# Mutating a minibinder against a DUF433 protein

The surface covered by this 92-residue minibinder runs from a group of loops, across short helical stretches, to the C-terminal helix of its target, a DUF433 domain-containing protein from a Chloroflexota bacterium. All structures and mutation effects described here come from computation, and none from experiment.

Target sequence: MDSRHISTGYIVKDEGICSGKPRIEGTRMKVQHIALEYIHEGLSIAEILESHPHLKPAQIHAALSYYFDHQVEIERDIQDGLEFAERLEAGLT

Starting binder: PSFEERVAEVFLRTVEEQAERQGMKLGAWAKNMSRRIARAVAEKIARMAERGLTLESVRELLRRFAAEAFDPFEGDPDEIYDEMAREIMRLL

This is the structural model for those sequences.
């Protein structure tokens, strides 16, 4: 096998970084944020890359692949963030 | 403008500065979330100010409640919170 590395984007969870939520390895970009932009805002991959110049296409595809394999988890994370903001606005936290 | 309004302004200006510094373009969800968090955090800080603010109390509040607005940015978020807290304390 050629010893040159093929760079791939991994999705990792680490306590202490982004509250342990799935993120693109080497970045603070959470999978749920990429999913929000792609699903909710309807941005293309190209538009997401333009908005996040530190990311590469493989990293975006890895985040979306993770999302589609773990939709229940990520959709709950998105909903939890929205509910937290609502509770904060209402003075419940 | 009130102290609360000035705090919200510091918050939103900091979000915009981070996006500009990093070449990021915030989408509609991120902008809306940032506005909502900024208003709510500013309200909490204004209420705390009635009992006396400290740099540490402001830093801790930001660490606890501001993450959704700042997590997307690269770098150490504690450095962002420290800078914001110092700016907020200067409004007093």
């Amino acid at each position: 096998m050629d010893s040159r590395h093929i760079s791939t984007g991994y999705i990792v969870k680490d306590e202490g970084i982004c509250s342990g939520k799935p993120r693109i390895e080497g970045t603070r970009m959470k999978v749920q944020h990429i999913a929000l932009e792609y699903i909710h805002e309807g941005l293309s991959i190209a538009e997401i890359l333009e908005s996040h110049p530190h990311l590469k296409p493989a990293q975006i595809h890895a985040a979306l692949s993770y999302y589609f394999d773990h939709q229940v988890e990520i959709e709950r994370d998105i909903q939890d963030g929205l509910e937290f903001a609502e509770r904060l606005e209402a003075g419940l936290t | 403008p009130s102290f609360e309004e000035r705090v919200a302004e510091v918050f939103l200006r900091t979000v915009e500065e981070q996006a500009e510094r990093q070449g990021m373009k915030l989408g509609a969800w991120a902008k809306n979330m940032s506005r909502r968090i900024a208003r709510a955090v500013a309200e909490k800080i204004a209420r705390m100010a009635e009992r006396g603010l400290t740099l540490e109390s402001v830093r801790e509040l930001l660490r606890r409640f501001a993450a959704e607005a700042f997590d997307p940015f690269e770098g150490d978020p504690d450095e962002i919170y420290d800078e914001m807290a110092r700016e907020i304390m200067r409004l007093l």

At the outset, the binder's second helix lies along target residues L82, A85, L88 and E89, while its loop from D71 to E74 faces target R28, K30 and H33. Each round mutates the binder and is compared with the best design so far, initially the starting sequence.

## The loop facing target R28 and K30

What does M24K/I37V/K44L/D71N do in the first round?

The predicted effect is strongly negative, and the variant cannot be placed reliably on the target. Binder M24 and I37 make only glancing contacts, but K44 hydrogen-bonds to the backbone of target T93, and D71 forms salt bridges with target R28 and K30. Leucine cannot supply that hydrogen bond and asparagine has no charge, so either loss may contribute.

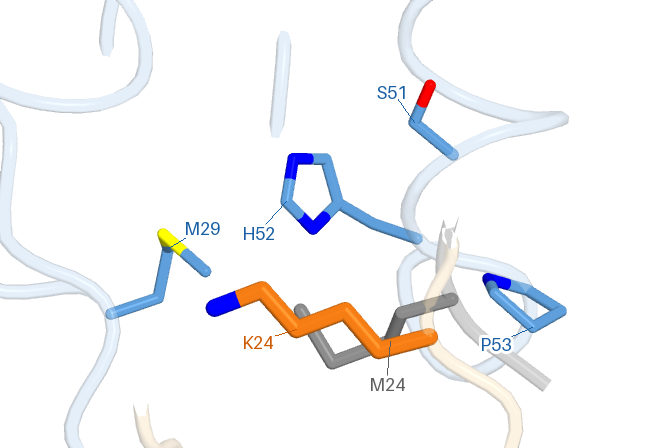
Binder mutation M24K near target M29, S51, H52 and P53, with the old side chain gray, the new one orange and target residues blue. Throughout, dashed lines are the polar contacts of just the one model drawn; the text follows the consensus of the predictions, so the two can differ.

How does D71L/P72M fare?

The modelled interaction gets much weaker. Binder L71 rests against target K30 but gives up the aspartate's salt bridges, and M72 only grazes target M29, whereas proline sat against H33. The backbones of binder residues 71 and 73 also stop hydrogen-bonding to target R28. Removing an acid from between two basic residues is a plausible cause.

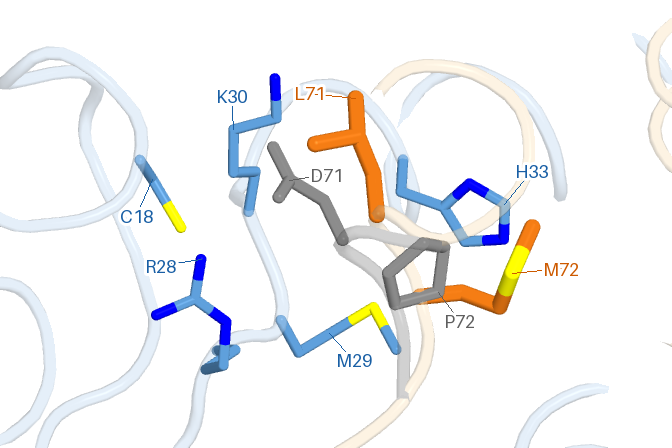
D71L/P72M with target C18, R28, M29, K30 and H33.

What follows from G23A/M33I/F73V/E74A?

This variant is expected to be a far weaker binder. In the starting design, binder M33 touches target L82 and A85, F73 hydrogen-bonds through its backbone to R28, and E74 reaches T27, R28 and H54. None of their replacements holds a lasting contact, and binder A23 remains peripheral. Helix and loop both lose their grip, so no single mutation can be blamed.

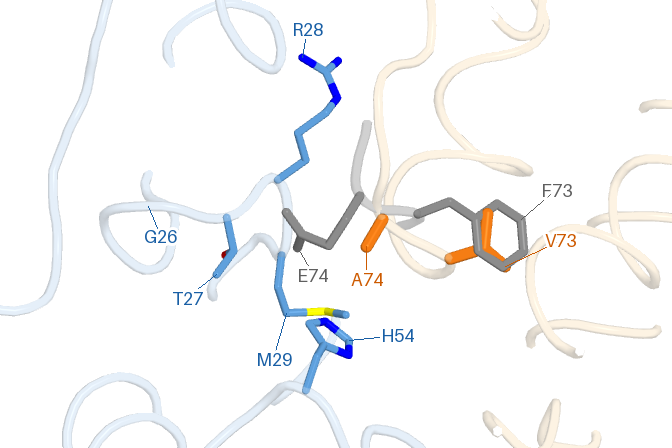
E74A and F73V with target G26, T27, R28, M29 and H54.

And R39E/V41K/P72F/F73G?

These mutations are expected to hurt badly, leaving no dependable model of the complex. R39E turns a salt bridge with target E89 into a possible repulsion, and V41K puts a charge near the nonpolar target L88. Exchanging proline and adding glycine may also loosen the binder loop beside target R28 and H33.

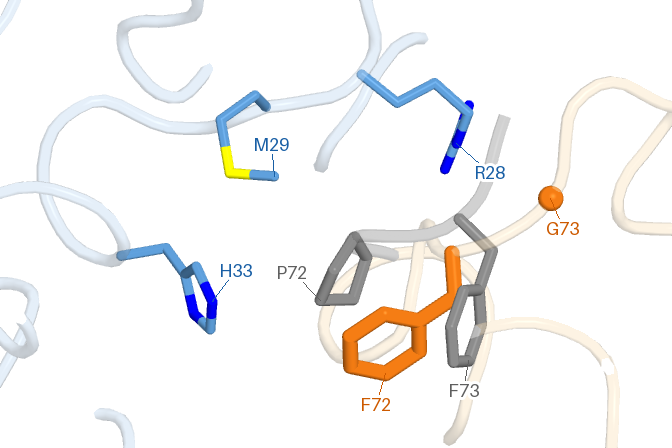
P72F and F73G near target R28, M29 and H33, with the variant overlaid on the earlier design's pose.

## The helical face

What is the effect of K25D/A40V/R64Q/F65H?

It is predicted to be strongly negative. Binder D25 preserves the backbone pairing with target S51, and Q64 gives up only a faint contact. The larger changes surround target L88: binder V40 now also touches E89, H65 loses the phenylalanine's contacts with F84 and T93, and binder K44 lets go of L88 and T93. A smaller, more polar ring probably covers this hydrophobic patch less well, and valine may crowd it.

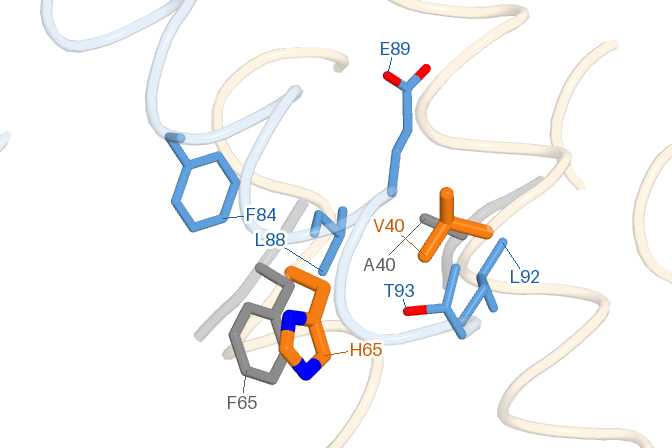
F65H and A40V with target F84, L88, E89, L92 and T93.

Where does R36M/V41I/D71S/E74K lead?

The modelled interaction becomes far weaker, with no trustworthy binding arrangement. Methionine cannot make binder R36's salt bridge to target E89, while V41I alters a marginal contact with L88. The other mutations strip the acids from the binder loop and put a lysine near target R28, which probably suits that basic surface poorly.

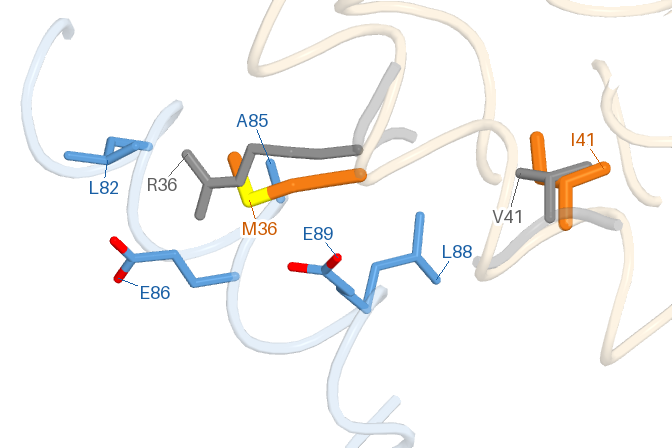
R36M and V41I with target L82, A85, E86, L88 and E89.

What happens with W29N/M33F?

The pair is expected to reduce affinity sharply. Binder W29 spans target L36, E41 and L82; asparagine hydrogen-bonds to E41 but leaves the leucines behind. Binder F33 retains target A85 but loses L82. Neither position now covers that leucine, suggesting that an added polar bond is poor compensation for lost hydrophobic burial.

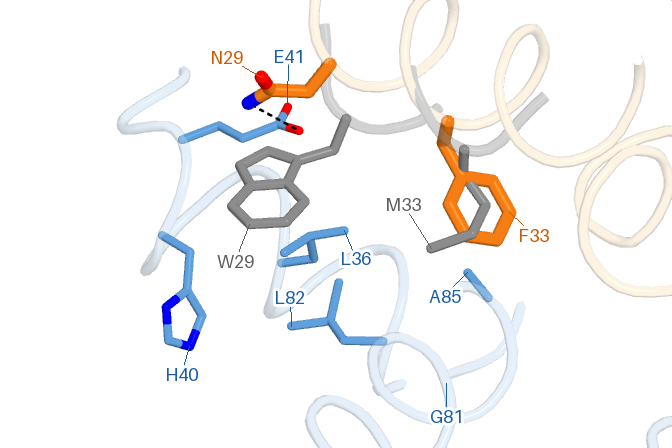
W29N/M33F with target L36, H40, E41, G81, L82 and A85.

## Charged residues around the interface

How does the design respond to F73D/P77E?

The predicted effect is large and negative, and the binder's placement becomes uncertain. Both positions adjoin target R28, binder F73 through a backbone hydrogen bond and P77 through direct contact. Acids might seem natural partners for arginine, but the original residues may be shaping the loop and the helix after it, and the region is already acidic.

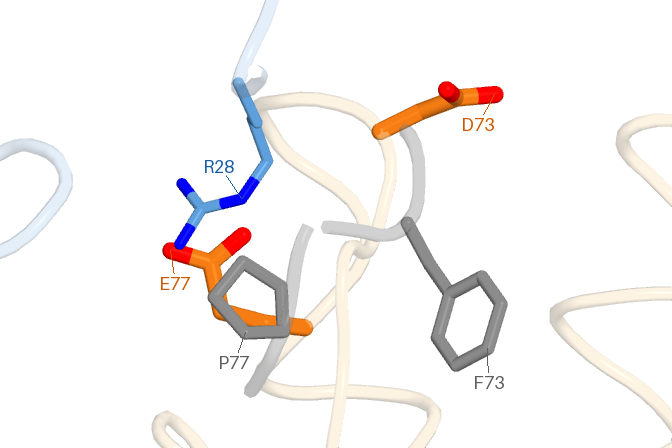
F73D/P77E near target R28, with the variant superimposed on the earlier design's pose.

What comes of K25R/R36L/E68K/P72G?

The result is expected to be a much weaker binder. Binder R25 gains a salt bridge to target E50, but L36 can only lean on target E89, without pairing charges. Binder K68 touches target G81 and F84 while bringing a like charge close to K30, and G72 loses target H33. Binder K44 and F65 also leave target L88. Repulsion and a looser loop are both possible causes.

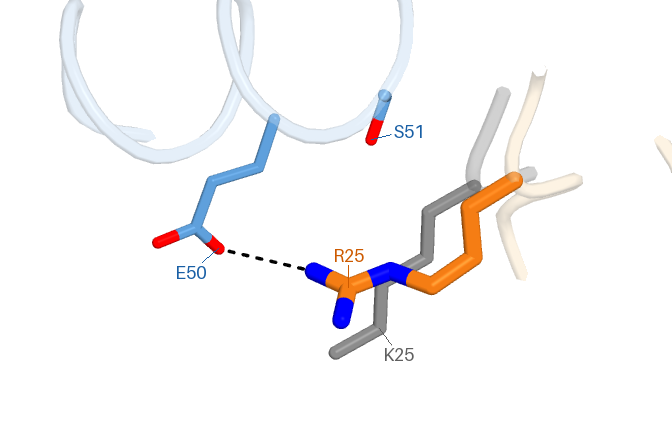
K25R with target E50 and S51.

What about R36F/E74Y?

The modelled interaction weakens greatly, and no convincing complex emerges. The aromatic rings replace binder R36, which pairs with target E89, and E74, which hydrogen-bonds to target H54 and the backbone of R28. Their bulk may fit poorly, although without a reliable structure this is conjecture.

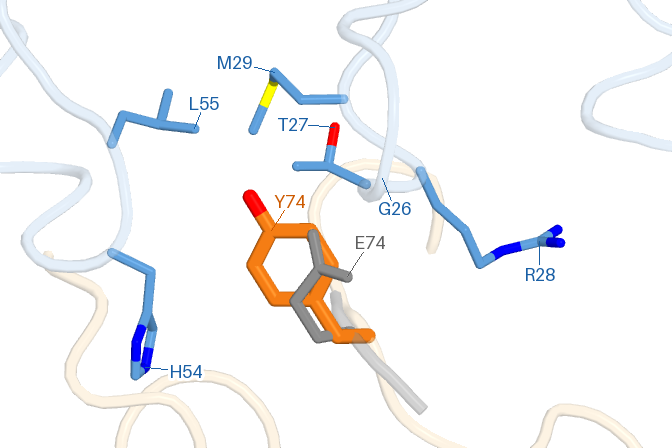
E74Y with target G26, T27, R28, M29, H54 and L55.

## The target's C-terminal helix and the neighbouring loops

What does A40G/F65Y change?

It is expected to enhance affinity, and this variant becomes the best design so far. Binder G40 only brushes target L88, while Y65 keeps an aromatic ring against F84 and L88. Along the binder's second helix, M33 gains target G81, I37 gains A85, and R36 adds a salt bridge to E86. Some contacts go, including those of binder A28 with target E41 and D71 with C18. Removing the alanine's methyl group may let the helices settle closer, though the tyrosine could equally be responsible.

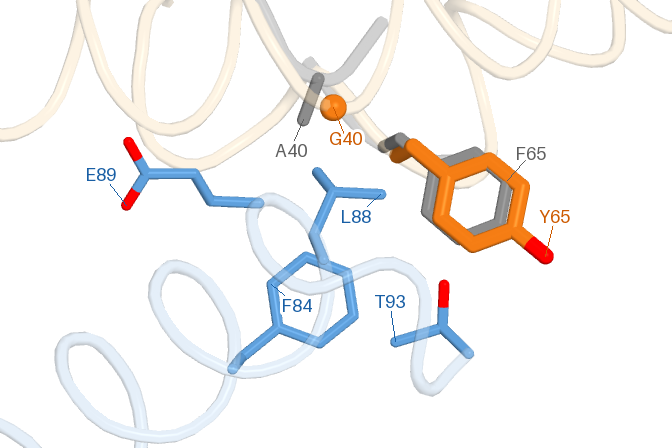
F65Y and A40G with target F84, L88, E89 and T93.

With those mutations in place, how does A28P/R36L/P72M/D82L do?

The modelled interaction gets stronger, and these mutations are carried forward too. Binder P28 sits against target E41, which alanine hardly reached. Binder L36 stays against target A85 and E89 without the arginine's salt bridges, and M72 takes over the contact with target H33. Binder L82 has no lasting contact with the target.

Binder R39 also loses its salt bridge to target E89, so the contacts do not readily explain the gain. R36L and P72M each appeared earlier in much poorer variants, which shows how little a combined result says about one mutation.

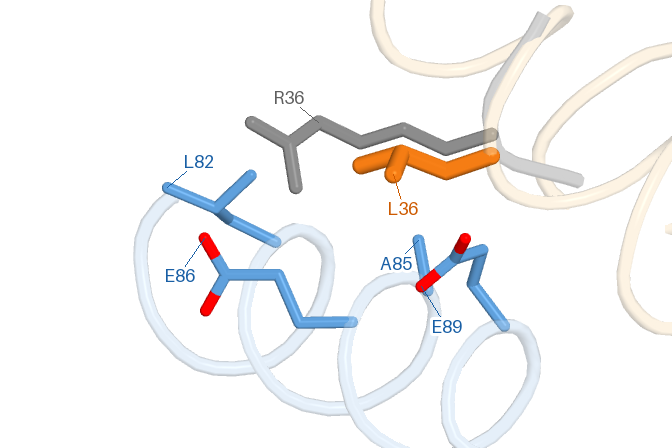
R36L with target L82, A85, E86 and E89.

What does K44Q/E74K do to this design?

It is expected to hurt. Binder Q44 loses the lysine's hydrogen bond to target T93 and scarcely reaches L88. Binder K74 lies against target H54, abandoning the glutamate's contacts with T27 and R28. Binder M33 and I37 also shed contacts with the target helix. Shorter reach at one site and reversed charge at the other could both contribute.

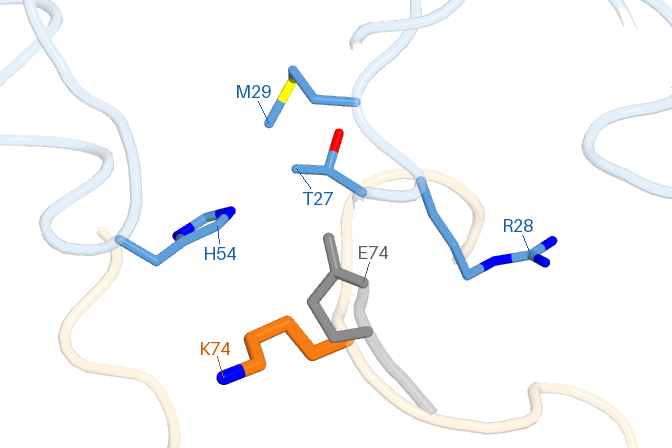
E74K with target T27, R28, M29 and H54.

How does G23Y/L36E/Y65I/E74Y turn out?

The predicted effect is strongly negative, with no credible docked structure. Binder E36 would bring an acid next to target E89, and I65 removes the ring covering target F84 and L88. Binder E74 is again replaced, while G23Y adds bulk at the rim. Any of these might contribute.

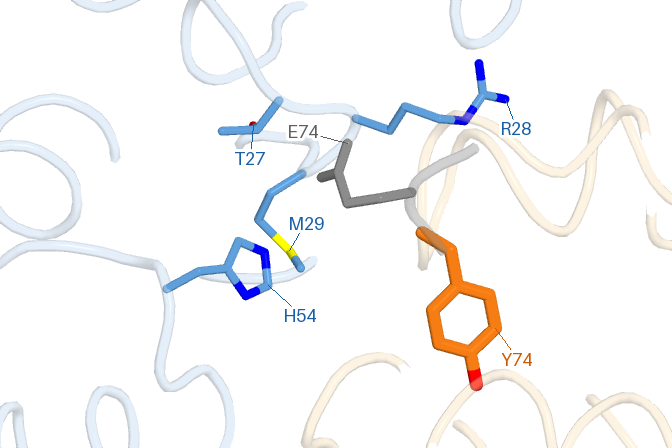
E74Y near target T27, R28, M29 and H54, with the variant laid over the earlier design's pose.

## The margins of the interface

What is the outcome of G23R/W29H/N32L/P77L?

Predicted binding is about the same, so the best design so far is retained. Binder R23 gains contact with target P53, L32 only skims target L82, and L77 still meets R28. Binder H29 loses target I78 and L82 but keeps target L36 and the backbone hydrogen bond to E41. A smaller ring thus seems tolerable here, unless the other mutations offset a loss.

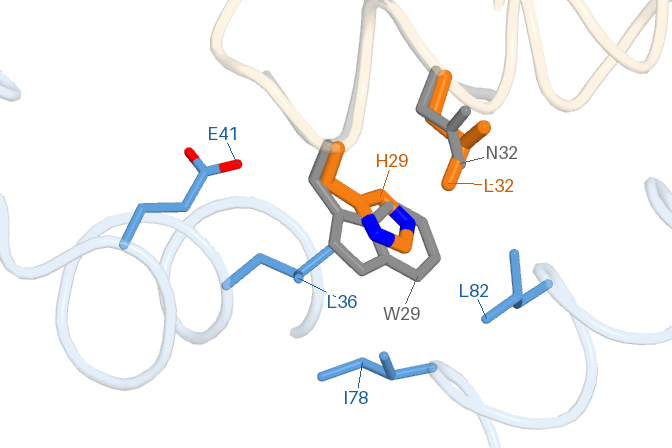
W29H and N32L with target L36, E41, I78 and L82.

What does K25L/I37V bring?

The modelled interaction is essentially unchanged, and the pair is not kept. Binder L25 maintains the backbone hydrogen bond with target S51, which needs no particular side chain. Binder V37 holds target L88 but loses A85. Even the accompanying loss of the salt bridge between binder E68 and target K30 has no evident net cost.

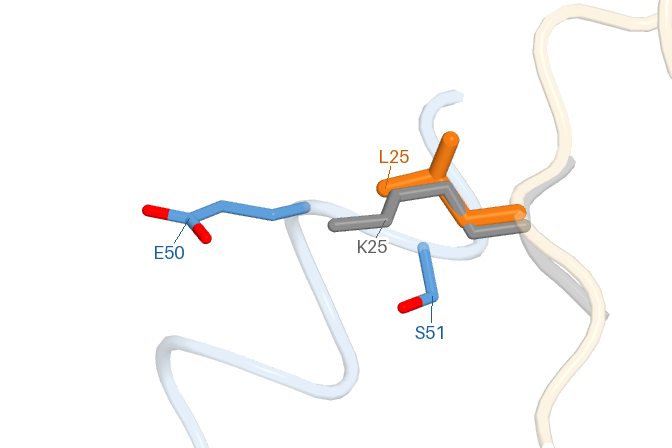
K25L with target E50 and S51.

How does G23W/E68Y compare?

The predicted effect is neutral, so neither mutation is adopted. Binder W23 rests on target P53, and Y68 trades the salt bridge to K30 for contacts with target G81 and F84. Position 68 apparently need not be acidic, though the earlier lysine variant cautions against a positive charge.

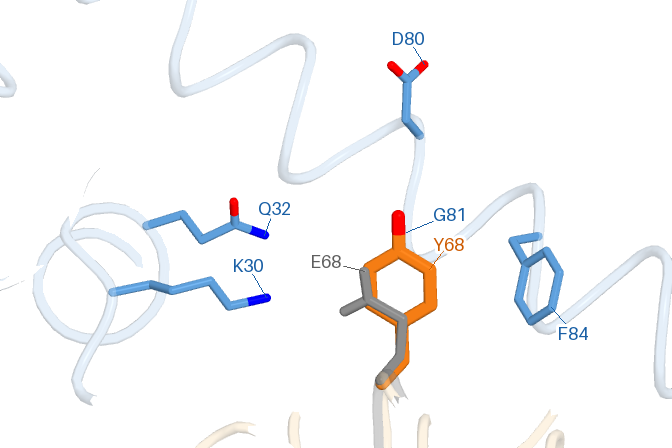
E68Y with target K30, Q32, D80, G81 and F84.

What results from R39H/G40H?

The variant is expected to be a far weaker binder. Binder H39 loses target E89, while H40 presses against target L88 and T93. Further along, binder M33 loses target G81 and L82, and I37 shifts from A85 to F84. A bulky residue at binder position 40 may wedge the helices apart, consistent with the earlier valine variant.

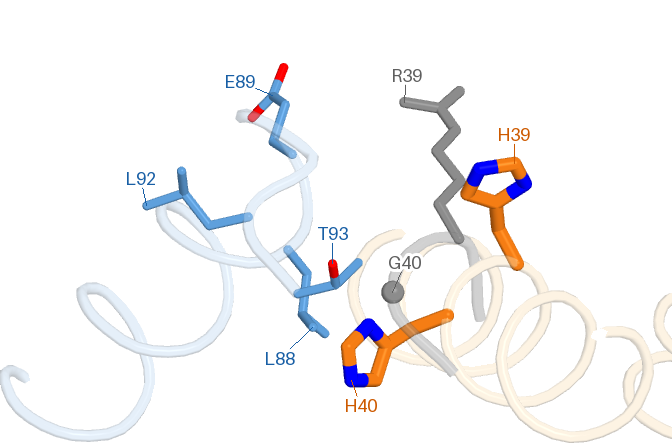
G40H and R39H with target L88, E89, L92 and T93.

## What this target wants from a binder

The best design overall carries A28P/R36L/A40G/F65Y/P72M/D82L. Its interface is confidently modelled, and it is expected to be a much stronger binder than the starting design.

Final binder: PSFEERVAEVFLRTVEEQAERQGMKLGPWAKNMSRLIARGVAEKIARMAERGLTLESVRELLRRYAAEAFDMFEGDPDEIYLEMAREIMRLL

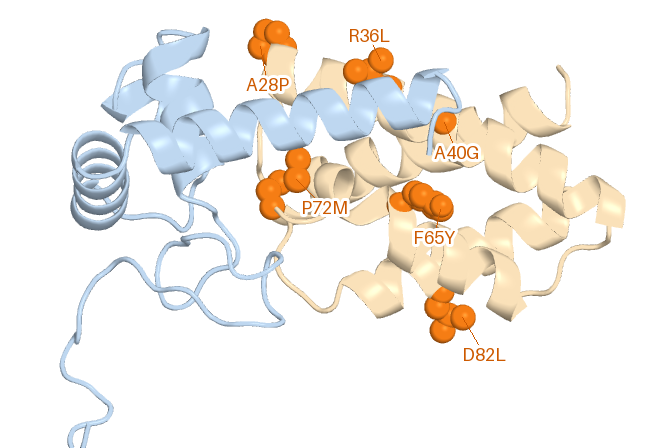
The final complex, with the target pale blue, the binder pale orange and side chains that differ from the start as orange spheres.

No mutation was tested alone, so the preferences at individual positions are inferences. Along the target helix from G81 to E89, the predictions favor close, largely nonpolar packing from binder M33, L36 and I37, very little bulk at position 40, and a large aromatic ring at 65 against target F84 and L88. They also favor a ring at binder position 29 against target L36, with R39 and K44 retained to reach target E89 and T93.

Around target R28 and K30, the predictions favor keeping binder D71 and E74 acidic and F73 in place, since every variant altering any of them fares worse. Binder positions 23, 25 and 68 appear more forgiving. The changes to avoid are those that remove the loop's acids, crowd position 40, uncover the target's hydrophobic patch, or put like charges beside target K30 or E89.